Substitutions in a nanobody against an Enterobacteriaceae stress response protein

Target, the stress response protein (possibly one domain of it): MQKKMTVDFANTMHDGASVSLRGNLISHKGEDRYVFRDKSGEINVVIPAAVFDGREVQPDQMINISGSLDKKSAPAVVRVTHLQK

Starting nanobody (VHH): QVQLQESGGGLVMTGGSLRLSCAVSGRNASSLDMAWFRQAPGKEREFVSGMSSNGVLKYSADSVKDRFTISRDKTKNTVYLQMNSLKPEDTAVYYCAALLEDVTFDEIKAEDVKYWGQGTQVTVSS

The site includes a target strand running from Leu25 to Lys29, nearby Glu31, Tyr34 and Arg37, the helical residues Ala49 and Phe52, and a loop from Gly54 to Asp60. The nanobody meets it mainly through CDR2 and CDR3. Numbering is sequential along each chain and follows no antibody scheme.

All structures and binding outcomes here are computed rather than measured. Each mutant is built on the best design so far, and its substitutions, always in the binder, are carried forward only where stated.

1. Q: What does Ser53→Leu + Val56→Phe do in CDR2?
A: Predicted binding is about the same. Binder residue 53 only grazes target His28 in either form. Phe56 keeps valine's contact with target Phe52 and its backbone hydrogen bond to target Val57, and also reaches target Ala49, but the pair brings no net gain.

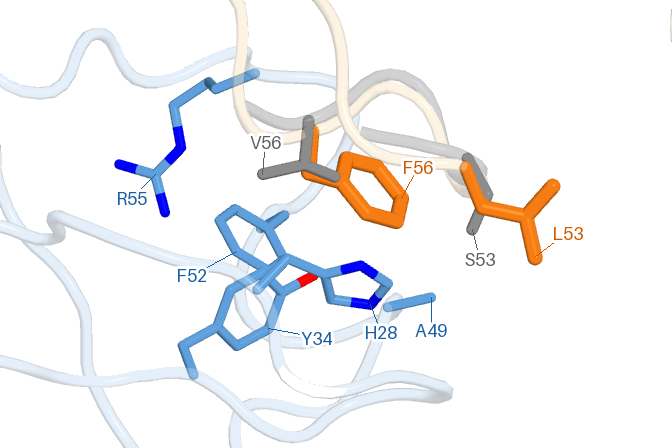
Ser53→Leu + Val56→Phe, with old side chains in gray, new ones in orange, and target His28, Tyr34, Ala49, Phe52 and Arg55 in blue. Here and below, any dashes link polar atoms that lie close in one sampled model; only those that persist from model to model count as bonds in the text.

2. Q: How does Asp106→Leu in CDR3 fare?
A: It is predicted to improve binding and is carried forward. The binder gives up a salt bridge to target Arg37, while leucine stays against target Pro59 and adds contact with target Asp60. An uncharged side chain may suit this spot between a nonpolar proline ring and an acidic residue.

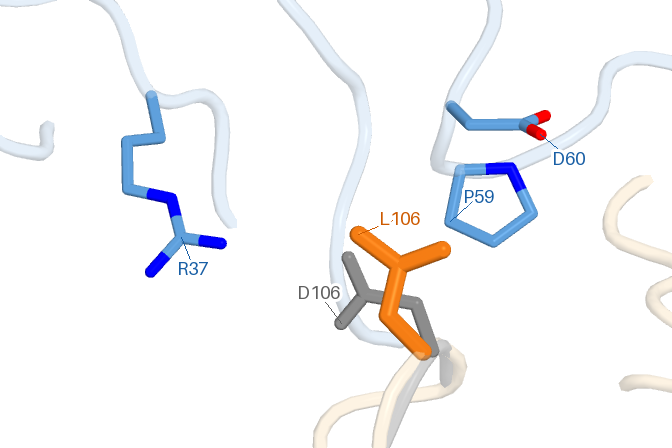
Asp106→Leu beside target Arg37, Pro59 and Asp60.

3. Q: What follows from Asp33→Thr in CDR1?
A: The modelled interface deteriorates sharply. Aspartate lies against target His28 and hydrogen-bonds to it, whereas threonine makes no lasting contact. Binder Asn54 and Leu57 pick up contacts with that histidine, but Asn54 loses its bond to the target Glu31 backbone and Leu57 leaves target Gln58 and Pro59. The carboxylate probably holds the histidine in a position that suits CDR2.

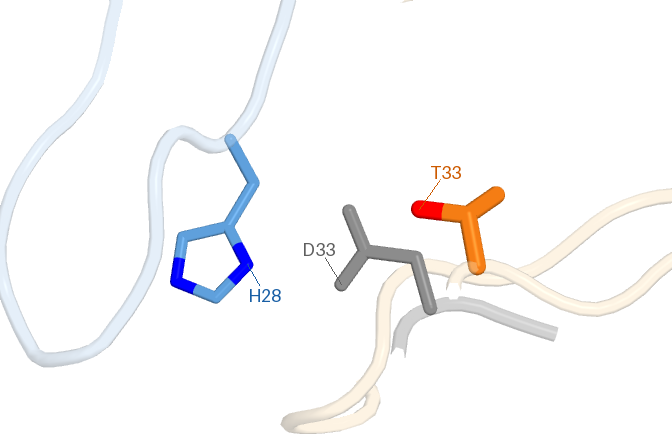
Asp33→Thr with target His28.

4. Q: What is the effect of Thr104→Ile + Leu106→Ala in CDR3?
A: This mutant is a better predicted binder, and both substitutions are kept. Threonine only brushes target Ile26 and Ser27, while isoleucine settles against Ile26. Alanine retains contact with target Pro59 but no longer reaches target Asp60. The hydrophobic pairing of two isoleucines is a plausible source of the gain, though neither substitution is tested alone.

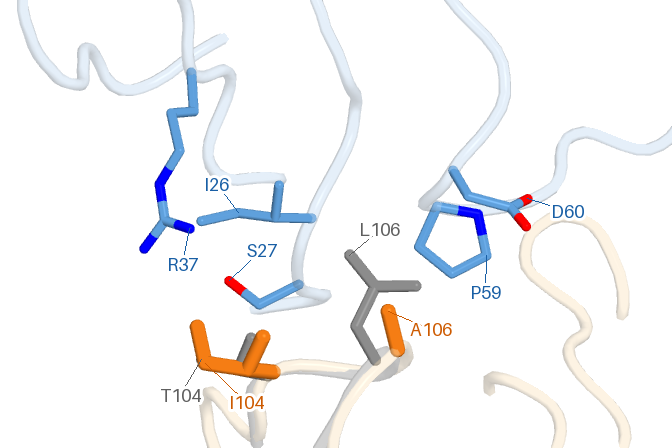
Thr104→Ile + Leu106→Ala near target Ile26, Ser27, Pro59 and Asp60.

5. Q: What happens with Phe105→Trp in CDR3?
A: It is expected to hurt binding. Tryptophan preserves the backbone hydrogen bond to target Ile26 and the contact with target Pro59, and adds packing against Ile26. Around it, binder Leu57 loses contact with target Ser27, and binder Asp102 loses its bonds to target Ser27 and His28, although the backbone of binder Val103 gains one to Ser27. The larger ring may unsettle its neighbours along the strand.

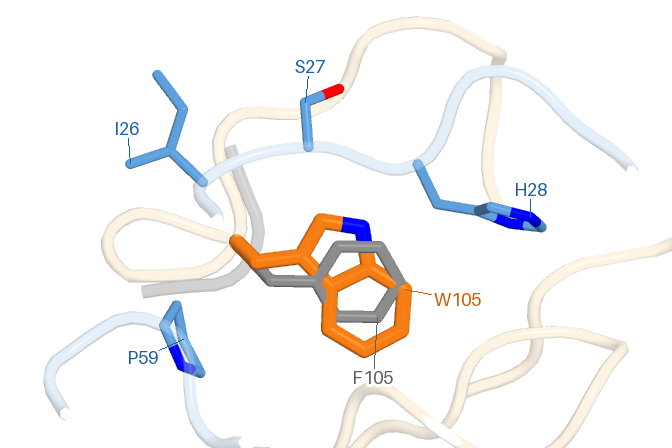
Phe105→Trp with target Ile26, Ser27, His28 and Pro59.

6. Q: How does the design respond to Leu57→Phe in CDR2?
A: The change is predicted to diminish binding greatly. Leucine sits between target Ser27 on the strand and target Val57, Gln58 and Pro59 in the loop. Phenylalanine adds target Leu25, Ile26 and Tyr34 but loses Val57. Although it touches more residues, a broad, flat ring probably fits this space less well than a branched chain.

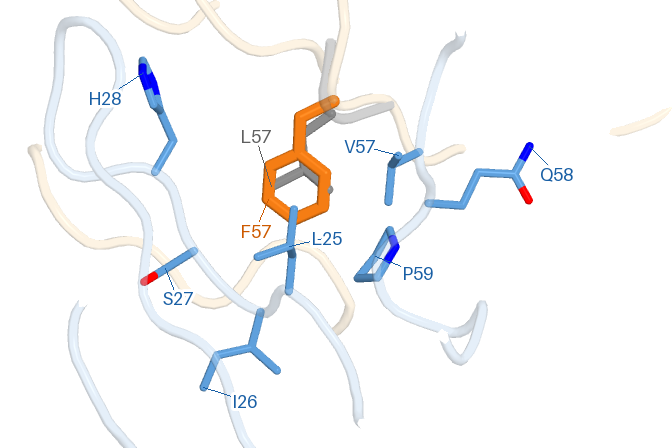
Leu57→Phe among target Leu25 to His28 and Val57 to Pro59.

7. Q: What comes of Asp33→Asn + Glu101→Gln, in CDR1 and CDR3?
A: The result is a poorer predicted binder. Asn33 hydrogen-bonds to both the side chain and backbone of target His28 but lacks aspartate's packing there. Binder residue 101 is marginal, skimming target His28 and Lys29 before and only Lys29 after. Binder Asp102 also loses its two hydrogen bonds to the strand. Removing negative charge near a histidine and a lysine may be the cost, but the two substitutions cannot be separated.

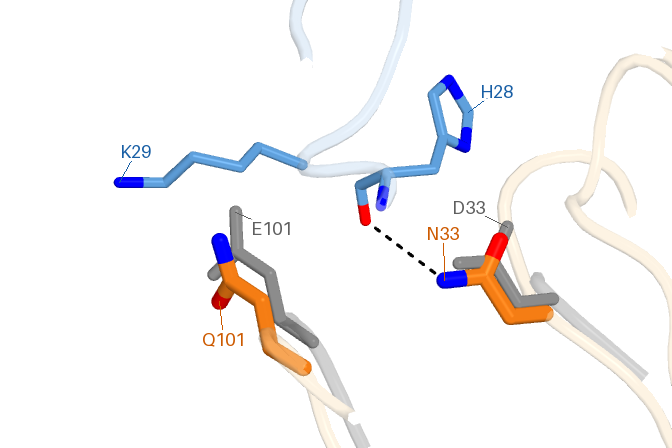
Asp33→Asn + Glu101→Gln beside target His28 and Lys29.

8. Q: What does Ser53→Trp do in CDR2?
A: It is predicted to impair binding. Where serine scarcely meets target His28, tryptophan lies against target His28 and Glu31, hydrogen-bonding to the former and to the backbone of the latter. Binder Asn54 loses its own bond to that backbone. The added contacts do not explain the decline, though so large a ring may crowd the histidine.

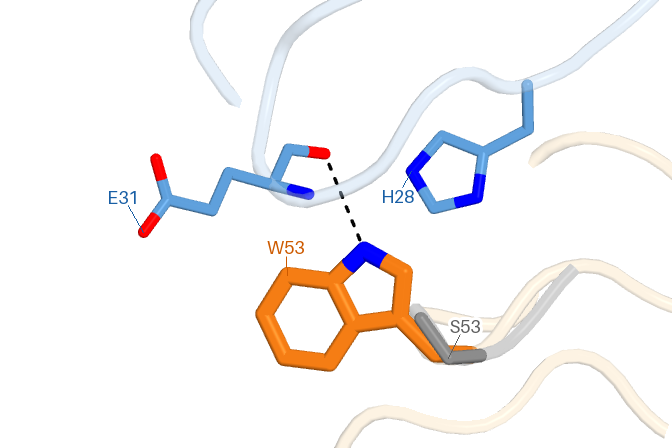
Ser53→Trp with target His28 and Glu31.

9. Q: How does Val56→Trp in CDR2 fare?
A: It is predicted to boost binding and joins the best design so far. Tryptophan keeps the backbone bond to target Val57 and spreads from target Phe52 onto Ala49, Gly54 and Arg55. Binder Asn54 gains a hydrogen bond to target His28, and binder Leu57 now reaches target Leu25. A large aromatic side chain with a polar group may suit this patch, where nonpolar helix residues meet the loop.

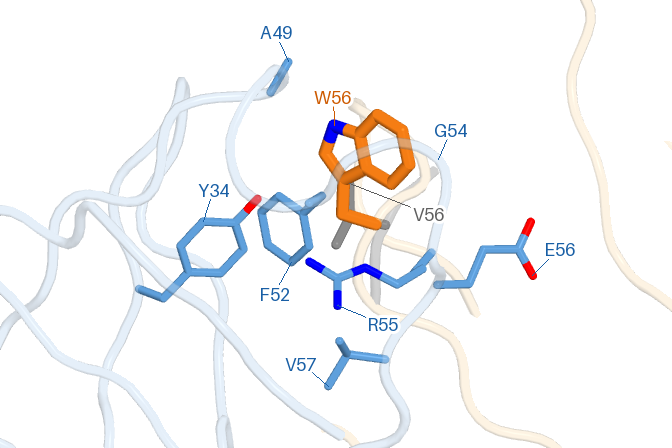
Val56→Trp near target Tyr34, Ala49, Phe52 and Gly54 to Val57.

10. Q: What about Trp56→Tyr at the same position?
A: Little change in binding is predicted, so tryptophan stays. Tyrosine holds target Ala49 and Phe52 and the backbone bond to target Val57. The contacts with target Gly54 and Arg55 disappear, as does the bond from binder Asn54 to target His28, which suggests that these are dispensable. Phenylalanine makes the same contacts as tyrosine in mutant 1 without a gain, but a second substitution clouds that comparison.

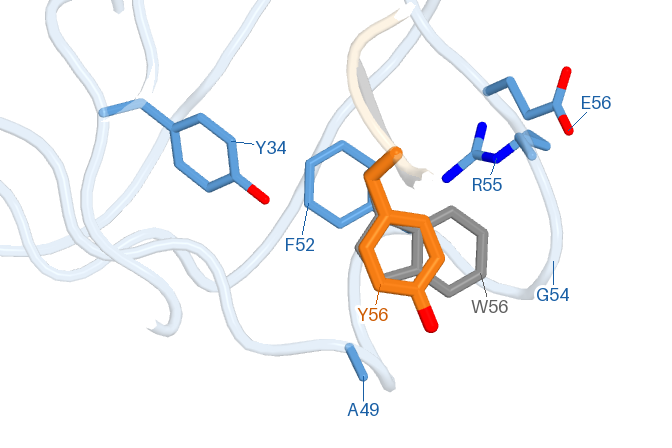
Trp56→Tyr with target Ala49, Phe52, Gly54 and Arg55.

11. Q: What is the effect of Leu57→Trp in CDR2?
A: This is a far poorer predicted binder. Tryptophan touches all of leucine's partners plus target Ile26, His28 and Tyr34. Meanwhile, hydrogen bonds are lost from binder Asn54 to target His28 and from binder Asp102 to target Ser27. As with phenylalanine, the ring's shape seems ill suited to the space between strand and loop.

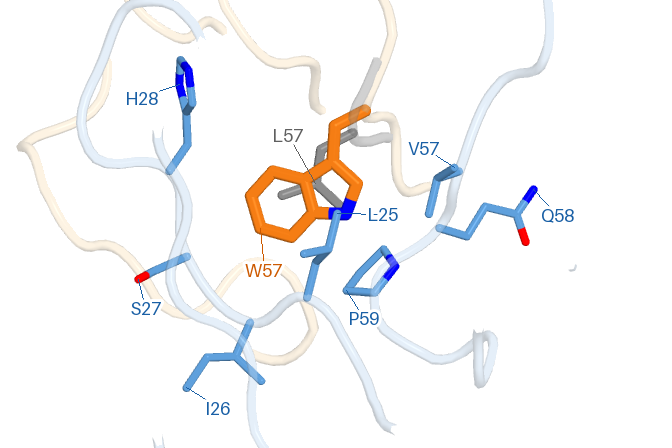
Leu57→Trp among target Leu25 to His28 and Val57 to Pro59.

12. Q: What happens with Asp112→Asn in CDR3?
A: Predicted binding hardly moves. Neither side chain has a persistent contact with the target, so the charge here probably matters little. Binder Asp102 loses its backbone bond to target His28 at no evident cost.

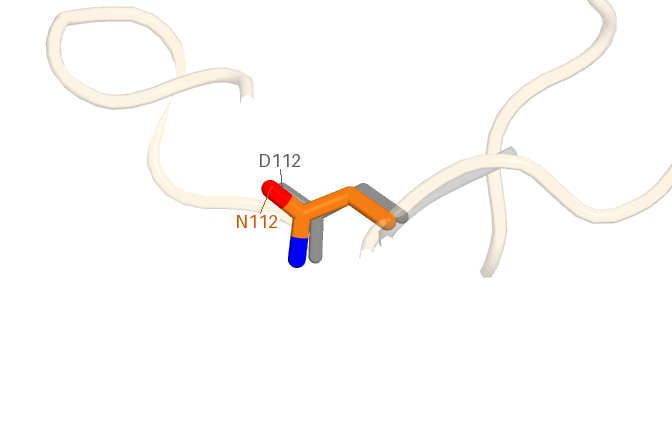
Asp112→Asn, with no target residue near enough to be drawn.

13. Q: What follows from Leu57→Gln + Ile104→Phe, in CDR2 and CDR3?
A: The pair is expected to hurt binding severely. It replaces the leucine between the target's strand and loop and the isoleucine resting on target Ile26. The mutant cannot be placed reliably on the target, so its contacts are unknown. A polar amide at binder position 57 may be unfavourable, but either substitution could be responsible.

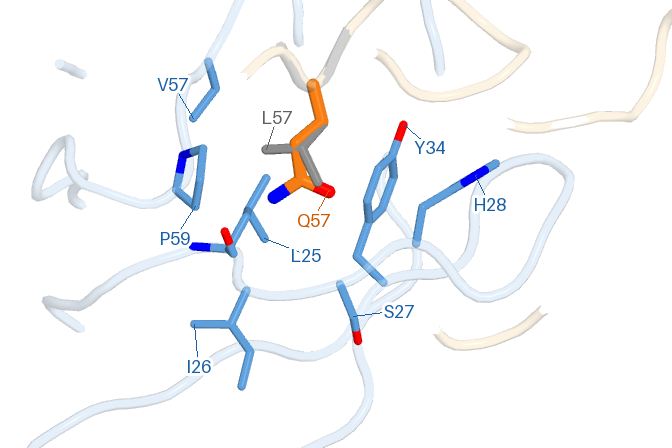
Leu57→Gln with target Leu25 to His28, Tyr34, Val57 and Pro59.

14. Q: How does the design respond to Tyr59→Lys in CDR2?
A: The modelled interface is about as good as before. Tyrosine rests on target Pro59 and Asp60; lysine keeps the proline contact and forms a salt bridge with Asp60. Losses elsewhere may offset this, since binder Leu57 parts from target Val57 and binder Asp102 loses its bonds to target Ser27 and His28.

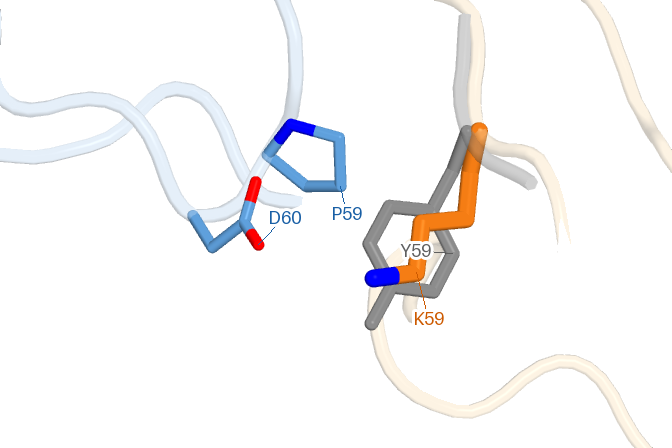
Tyr59→Lys beside target Pro59 and Asp60.

15. Q: What does Asn54→Ser do in CDR2?
A: Binding is expected to stay much the same. Asparagine hydrogen-bonds to target His28, Tyr34 and the Glu31 backbone, while the shorter serine keeps only the Tyr34 bond. Binder Leu57 also loses contact with target Val57. A small polar residue that reaches the tyrosine appears to be enough.

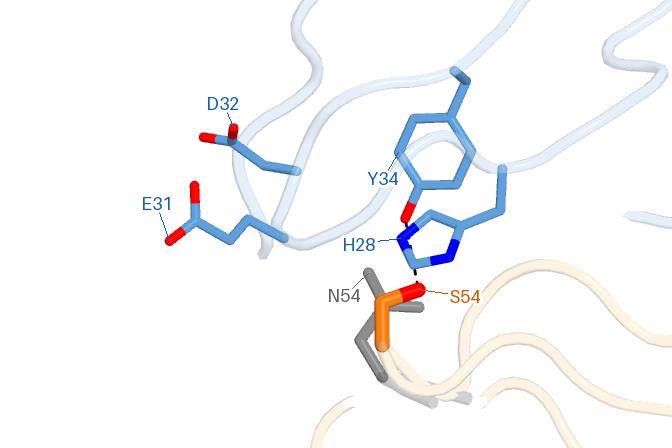
Asn54→Ser with target His28, Glu31, Asp32 and Tyr34.

16. Q: What comes of Asp33→Tyr + Ala106→Ser, in CDR1 and CDR3?
A: Together they are predicted to impair binding heavily. Tyr33 loses aspartate's hold on target His28 and finds no stable partner, and Ser106 only grazes target Pro59, where alanine packs. Binder Asn54 and Glu101 gain contacts with the histidine, while binder Asp102 loses its two hydrogen bonds to the strand. Mutant 3 points to the loss of Asp33 as a likely cause, though the serine may contribute.

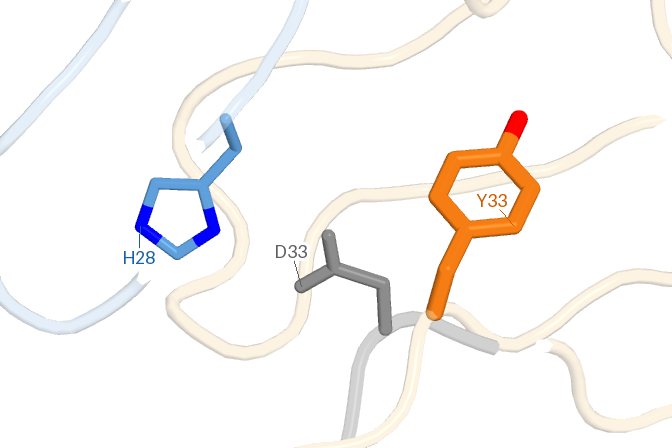
Asp33→Tyr beside target His28.

17. Q: How does Leu57→His in CDR2 fare?
A: The modelled interface deteriorates greatly. Histidine gains a hydrogen bond to the target Leu25 backbone and contact with target Ile26, but loses target Val57 and Pro59. Binder Asn54 and Asp102 lose their bonds to target His28 and Ser27 respectively, and binder Tyr59 leaves target Asp60. One new hydrogen bond apparently cannot replace leucine's nonpolar, branched fit.

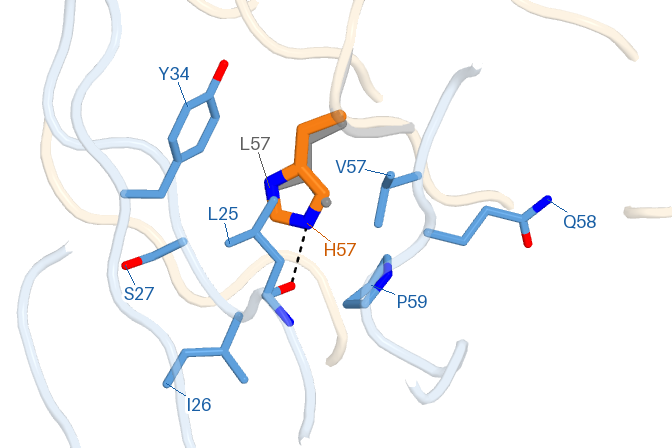
Leu57→His among target Leu25 to Ser27, Tyr34 and Val57 to Pro59.

18. Q: What is the effect of Asp102→Glu in CDR3?
A: No appreciable change in binding is predicted. Glutamate gives up the hydrogen bonds to target Ser27 and the His28 backbone, but keeps the salt bridge to target Lys29 and lies against that residue. The charge pairing may matter more here than those two bonds.

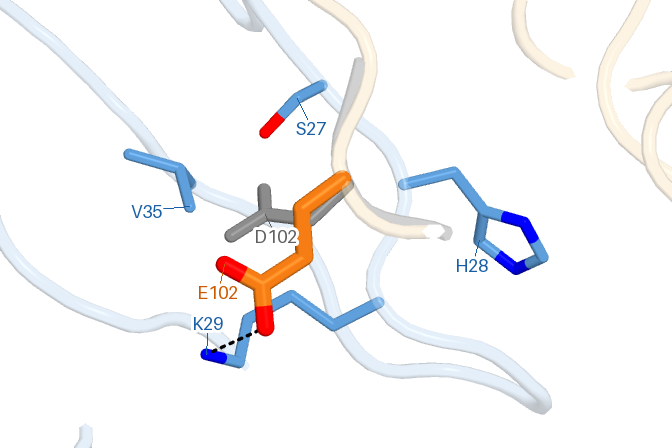
Asp102→Glu with target Ser27, His28, Lys29 and Val35.

The best design overall is mutant 9: QVQLQESGGGLVMTGGSLRLSCAVSGRNASSLDMAWFRQAPGKEREFVSGMSSNGWLKYSADSVKDRFTISRDKTKNTVYLQMNSLKPEDTAVYYCAALLEDVIFAEIKAEDVKYWGQGTQVTVSS

It differs from the start by Val56→Trp + Thr104→Ile + Asp106→Ala. It is a far better predicted binder than the starting nanobody, and its interface is modelled with confidence.

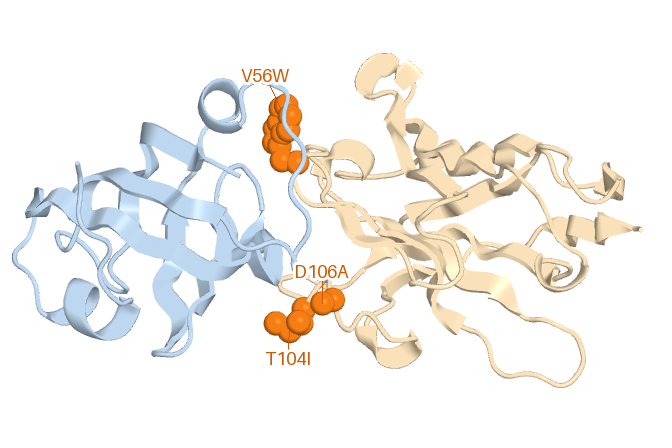
The whole final complex, with the target in pale blue, the binder in pale orange and the side chains that differ from the start as orange spheres.

What does this target want from a binder? The predictions favor keeping binder Asp33 against target His28, and binder Leu57 between the target's strand and loop. They also favor tryptophan or tyrosine at binder position 56, over target Ala49 and Phe52. In CDR3 they prefer a nonpolar run, with Ile104 on target Ile26 and both Phe105 and Ala106 on target Pro59. Backbone hydrogen bonds underlie this arrangement, from binder residues 56 and 58 to target Val57 and from binder residue 105 to target Ile26. Other binder positions allow some choice: asparagine or serine at 54, tyrosine or lysine at 59, and either acidic residue at 102.

The predictions argue against replacing binder Asp33, putting a ring at position 57, or placing tryptophan at 53 or 105. At these last three positions, a side chain that touches more of the target can still give a poorer predicted binder.